Biochemist: The target is pilin from Acinetobacter: MSEAIIQGSHAKTLVNETFIANGITYLPDIAQEYNSRSITEKQTRYVSNIHLADDGVITITITNQMNVGLPATVLGKTLVMTPNIGGAKLANTQGSIDWACASDSSATAVAKNLVADIGTLPSAYVPPECQ

The starting minibinder is: MDKEEIKKIYESIPEDILEEILENFESDSEEKNRKKEEFLENLFELAESINVSPRVGLYLAMIEIYLFVDGDKDSLLEAVDEFFRLLKEENQ

Here is the predicted structure of the unmutated complex.
Amino acid sequence: MSEAIIQGSHAKTLVNETFIANGITYLPDIAQEYNSRSITEKQTRYVSNIHLADDGVITITITNQMNVGLPATVLGKTLVMTPNIGGAKLANTQGSIDWACASDSSATAVAKNLVADIGTLPSAYVPPECQ
Amino acid sequence: MDKEEIKKIYESIPEDILEEILENFESDSEEKNRKKEEFLENLFELAESINVSPRVGLYLAMIEIYLFVDGDKDSLLEAVDEFFRLLKEENQ
Repeated sequence: MSEAIIQGSHAKTLVNETFIANGITYLPDIAQEYNSRSITEKQTRYVSNIHLADDGVITITITNQMNVGLPATVLGKTLVMTPNIGGAKLANTQGSIDWACASDSSATAVAKNLVADIGTLPSAYVPPECQ
Repeated sequence: MDKEEIKKIYESIPEDILEEILENFESDSEEKNRKKEEFLENLFELAESINVSPRVGLYLAMIEIYLFVDGDKDSLLEAVDEFFRLLKEENQ
């Protein structure tokens, strides 16, 4: 069963809902709670972990298992999603959250005037949104 | 794998499940998650059956991630289209 899909979608929802209700004040508390959840409940065939940072940044780690049919160069690498308001990381300002995606490159996010924390997944292997 | 085996595998993945995910894009996450599970299970079964190349496998991983984090709808569609395009080209 897809406990992992529930946990994955919940990370983004937690940030969105916490921010709407309380701004950035409780993001560190929600991140700590999320990260304390069982890691095996966040694992799928290709994902080994999801981490939620105190500033709302979500890091998705690709499995390091060699026999799942992925190129060796992507194993253990990360894709990062950064929440923006007004083209900056979250602060107590009015507006809606825009999510930026980045691999080892944030070129697409920068072109959209978003701030993005950088991952390690080679950009040649990711969809254009995260290149 | 030969063309007949690949054709059977393509026909086993119901495209209507993806359309239901897209139609329910703004709906309750519980219903979406059930459809995501069904779609991914079909794609995983396909991947196991044909020993997909690392490049095709990477797009399957990206589809999983986009479904996983409720990624952009258009980006999900592009990843699915590219997955099937590469799968067909590599298994002709």

Structural biologist: All structures and effects on binding here are computed predictions, not measurements.

Biochemist: What does A61R do to the binder?

Structural biologist: A61, in helix 4, rests against target Y46. With arginine, computed binding goes down sharply, and no reliable complex is predicted. The space probably cannot hold a long, charged side chain.

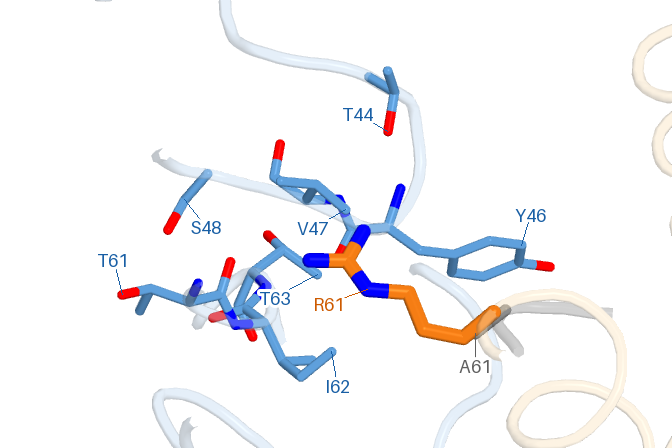
Binder A61R is overlaid on the parent's pose near target Y46, V47 and I62, with the old side chain gray, the new one orange and target residues blue. The close-ups each come from a single predicted structure, whose polar contacts are dashed; the text follows the consensus of the predictions, so the two can differ.

Biochemist: What about L40I+E64M+E78Y?

Structural biologist: Binder L40 touches target I5, E64 hydrogen-bonds to target T44 and the Y46 backbone, and E78 grazes target P128. The calculation strongly disfavors this mutant and finds no clear binding mode. Methionine cannot replace the glutamate's hydrogen bonds, which may contribute.

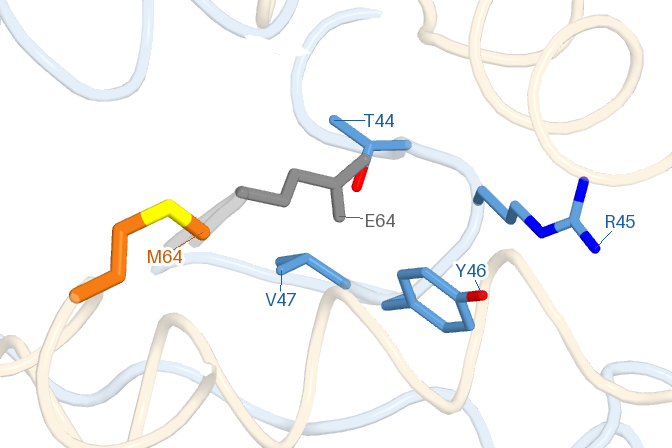
Binder E64M is overlaid on the parent's pose beside target T44 and Y46.

Biochemist: And Y66I+G71Q?

Structural biologist: Binder Y66 lies on target P127 and hydrogen-bonds to E129, while G71, in a binder loop, has no lasting contact. Computed binding falls steeply, leaving the placement uncertain. Losing the tyrosine's ring and hydroxyl could matter, as could losing glycine's flexibility.

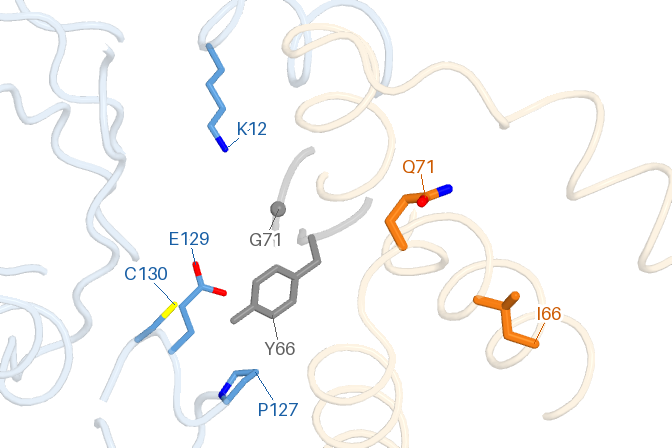
Binder Y66I+G71Q is overlaid on the parent's pose near target K12, P127 and E129.

Biochemist: How does F44M+D70E+E78I fare?

Structural biologist: Binder F44, in helix 3, covers target R45 and Y46, the D70 backbone bonds to target K12, and E78 skims target P128. The mutant is less likely to bind, by the model. There is no dependable structure to explain why, though losing the aromatic ring is a candidate.

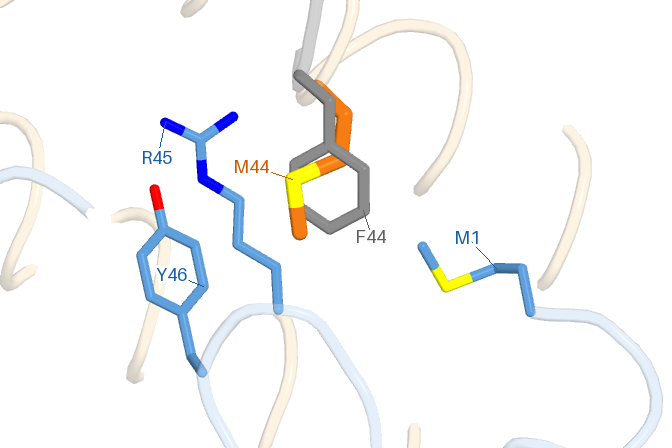
Binder F44M is shown with target M1, R45 and Y46.

Biochemist: What happens with E64T alone?

Structural biologist: This replaces the glutamate that bonds to target T44 and the Y46 backbone. It is computed to be very unfavorable, with no convincing complex. Threonine is polar, but probably too short to reach that target loop.

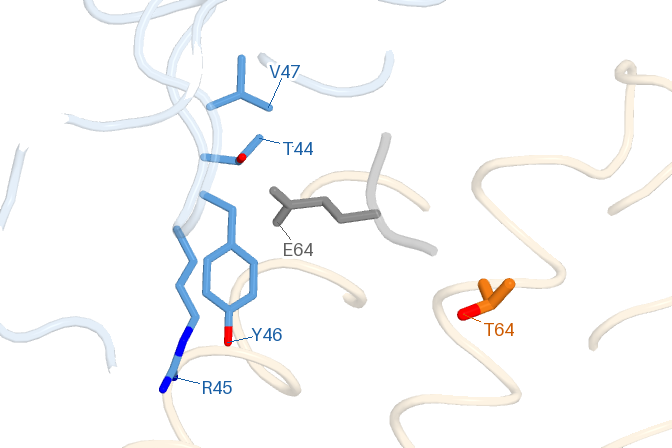
Binder E64T is overlaid on the parent's pose next to target T44 and Y46.

Biochemist: What about E37N+V69M?

Structural biologist: Binder E37 hydrogen-bonds to target S2, and V69 touches target I60. Computed binding goes up, and this becomes the parent sequence. The binder shifts: N37 meets target I5 and I6 and bonds to the I6 backbone, while M69 reaches I50 and I60 on the target's strands. Binder D28 also picks up target H10. Fuller hydrophobic packing may help, but neither substitution is tested alone.

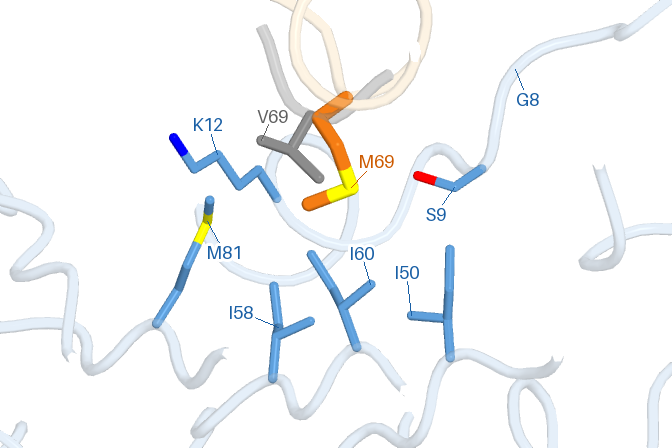
Binder V69M is shown among target I50, I58, I60 and M81.

Biochemist: And L58M?

Structural biologist: Binder L58, in helix 4, touches target Y125 in this parent. The calculation favors methionine, so it is carried forward. M58 keeps that contact and adds target L70, V74 and L121. A flexible, unbranched chain seems to fit this hydrophobic patch more fully.

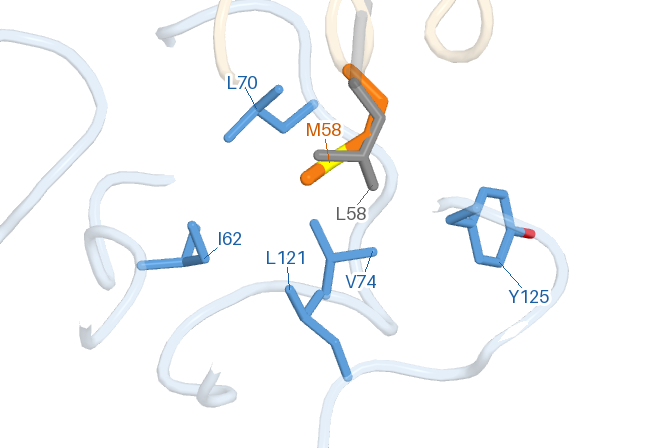
Binder L58M is shown with target L70, V74, L121 and Y125.

Biochemist: What does Y59E+M62Q+E64I do?

Structural biologist: Binder Y59 and M62 touch target P127, M62 also reaches target L79, and E64 still bonds to target T44 and Y46. Computed binding drops heavily, and the model cannot place the binder reliably. Putting polar groups on a nonpolar patch while removing hydrogen bonds is a plausible cause.

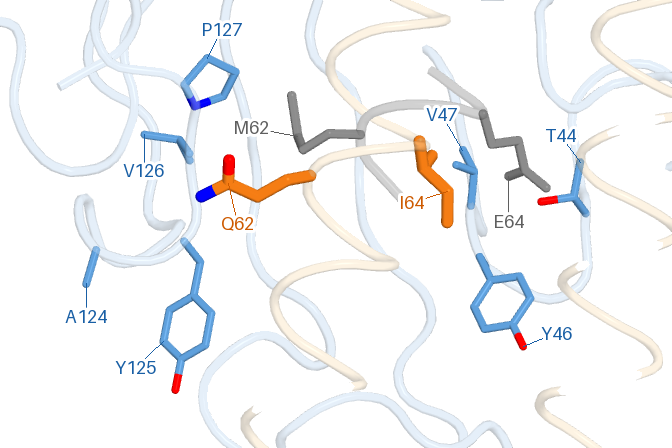
Binder M62Q+E64I is shown with target T44, Y46 and P127.

Biochemist: How about M69Y+D72Y?

Structural biologist: Binder M69 contacts target V47, I50 and I60, and D72 sits near the similarly charged target E129. The pair is computed to be unfavorable. Y69 retains only I50, although Y72 gains packing and a backbone hydrogen bond at target W99. Binder E78 now approaches E129, so lost packing and continued repulsion may outweigh the gain.

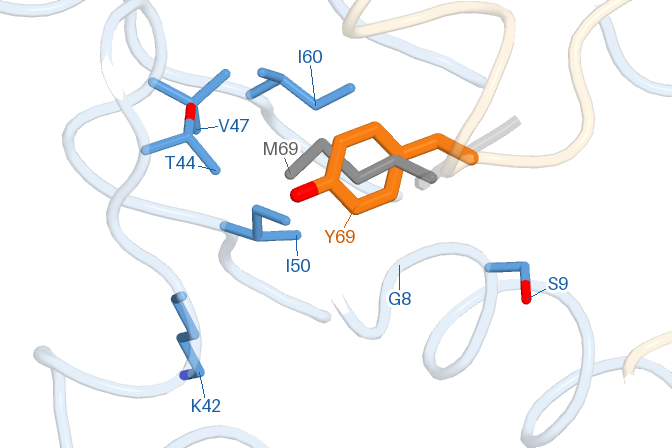
Binder M69Y is shown near target V47, I50 and I60.

Biochemist: And F44E+P54Y+A61I?

Structural biologist: Binder F44 lies against target R45 and Y46, P54 against L70 and P71, and A61 against Y46. By the model, this mutant is far less likely to bind, and no trustworthy arrangement emerges. It may both strip packing from Y46 and crowd helix 4.

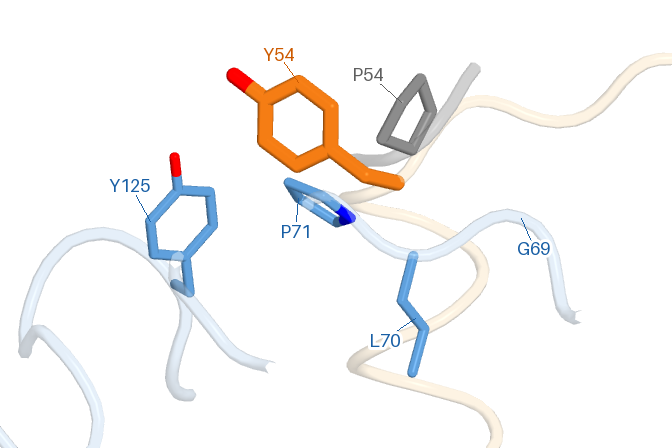
Binder P54Y is shown beside target G69, L70 and P71.

Biochemist: What about P54V+I65V?

Structural biologist: Binder P54 meets target L70 and P71, and I65 meets target V47 and I60. The calculation strongly disfavors the pair and settles on no clear complex. Valine may be too short at 65, or proline may be needed to shape helix 4.

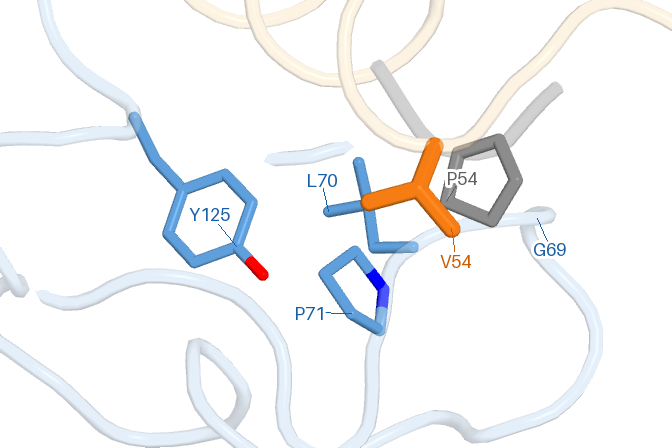
Binder P54V is shown with target L70, P71 and Y125.

Biochemist: How does E48D+G57N+F68I fare?

Structural biologist: Binder E48 has no stable contact in this parent, and G57 only brushes target Y46, G69 and L70. Binder F68 touches target I6 and G8, with a backbone bond to S9. Computed binding rises, and all three join the parent sequence. D48 forms a salt bridge with target R45, N57 hydrogen-bonds to target Y46 and the G69 backbone, and I68 sits against target I6 and T44. The added polar contacts may explain the gain, though the individual effects are unresolved.

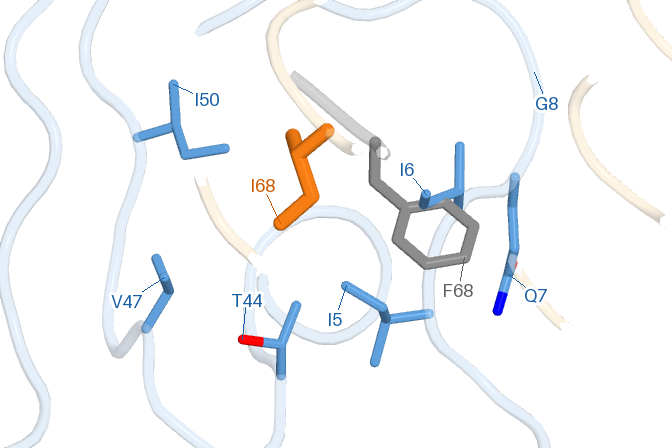
Binder F68I is shown with target I6, G8 and T44.

Biochemist: And F44Y+V52A+S75T?

Structural biologist: Binder F44 covers target R45 and Y46, V52 has no regular partner, and S75 touches target P127. Computed binding is essentially unchanged, so the parent sequence stays. Y44 keeps the packing and adds target M1, and T75 bonds to target E129. Losses elsewhere, including the bond from binder N57 to Y46, may offset this.

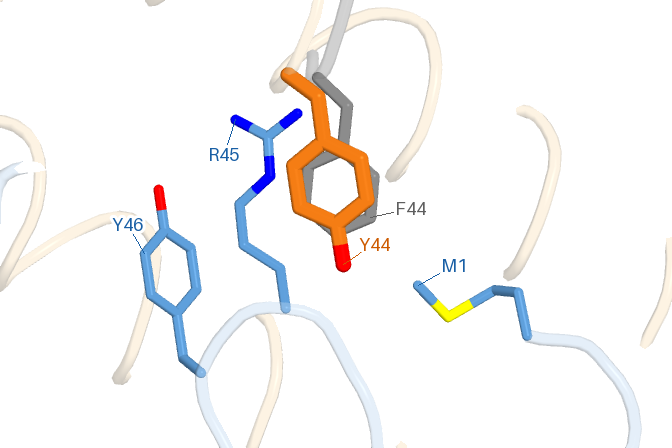
Binder F44Y is shown beside target M1, R45 and Y46.

Biochemist: What does F44K+L60Y+L67F do?

Structural biologist: Binder F44 and L60 both touch target Y46, with F44 also on R45, while L67 grazes target I6. The mutant is computed to be highly unfavorable. Y60 still meets Y46 and F67 reaches target I5, but K44 puts a positive charge beside R45. Repulsion may be why binder D48 loses its salt bridge.

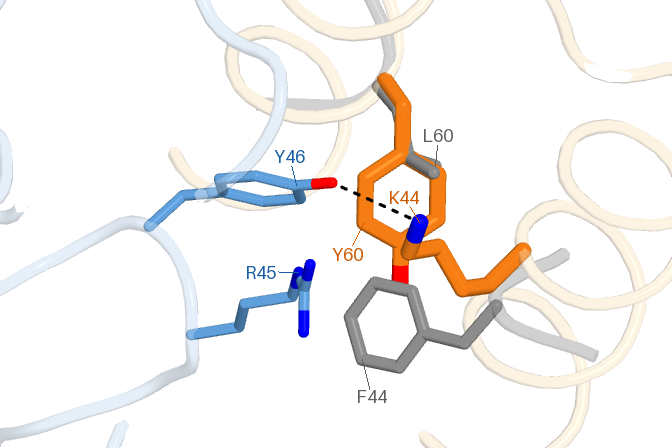
Binder F44K+L60Y is shown with target R45 and Y46.

Biochemist: How about D48W+A61I+L67F?

Structural biologist: Binder D48 pairs with target R45, A61 rests on target Y46, and L67 skims target I6. Computed binding goes down a long way. W48 finds no steady partner, and although I61 adds target L70, binder M58 loses it and I65 loses target V47. Extra bulk at 61 may displace its neighbors, compounding the missing salt bridge.

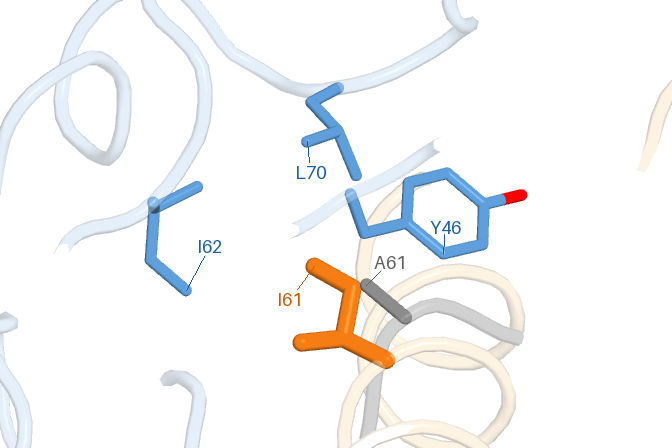
Binder A61I is shown among target Y46, I62 and L70.

Biochemist: And F44Q+A61V+E64Q?

Structural biologist: All three binder residues contact target Y46, with F44 also on R45 and E64 on T44. The calculation heavily disfavors the mutant. Q44 gains a hydrogen bond to Y46, but Q64 keeps only the bond to T44. V61 touches target L70, and binder M58 and I65 lose the same contacts as with isoleucine, again suggesting crowding.

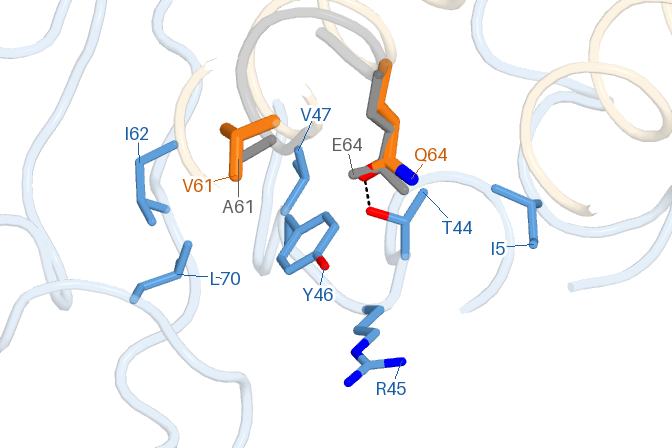
Binder A61V+E64Q is shown with target T44, Y46 and L70.

Biochemist: What about N33D+L60Y?

Structural biologist: Binder N33 touches target I6, and L60 touches target Y46. The model makes this mutant less likely to bind. D33 moves to target I5 and Y60 stays on Y46, but binder D48 loses its salt bridge and N57 its bond to Y46. Both also vanish in the other L60Y mutant, so the larger ring may disturb this area.

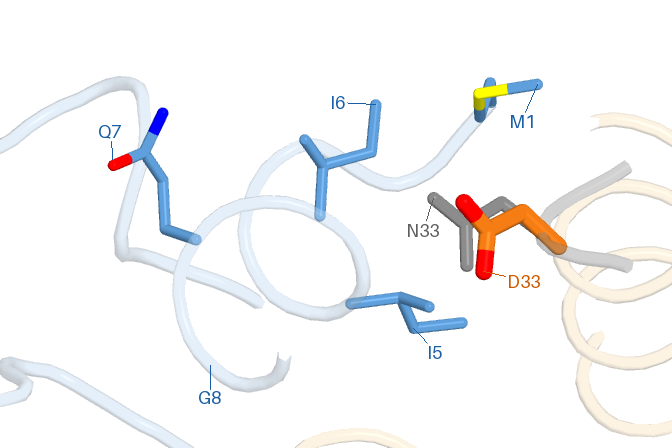
Binder N33D is shown near target I5, I6 and Q7.

Biochemist: Which sequence comes out best overall?

Structural biologist: The calculation favors E37N+E48D+G57N+L58M+F68I+V69M, by a wide margin over the start: MDKEEIKKIYESIPEDILEEILENFESDSEEKNRKKNEFLENLFELADSINVSPRVNMYLAMIEIYLIMDGDKDSLLEAVDEFFRLLKEENQ

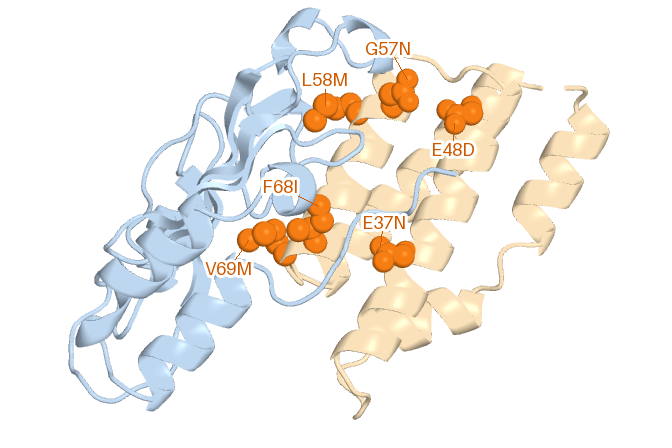
The final complex shows the target in pale blue and the binder in pale orange, with side chains that differ from the start as orange spheres.

Biochemist: What does this target want from a binder?

Structural biologist: The predictions favor a close fit around the target loop from T44 to V47. On the binder, that means a small alanine at 61, glutamate at 64 for hydrogen bonds, leucine at 60 and probably an aromatic ring at 44. Aspartate at 48 and asparagine at 57 add polar contacts, though they are favored only as a set with I68.

Around that core, the model prefers nonpolar packing, most clearly methionine at 58 against target L70, V74, L121 and Y125. Binder I65 and M69 cover target I60, M62 and Y66 cover target P127, P54 meets target P71, and N37, L40 and I68 gather around target I6.

The calculations argue against enlarging 61 or replacing E64. Less directly, since the evidence comes from combined substitutions, they also disfavor charge at 44, tyrosine at 60, and shortening the hydrophobic contacts at 62, 65 and 66 or making them polar.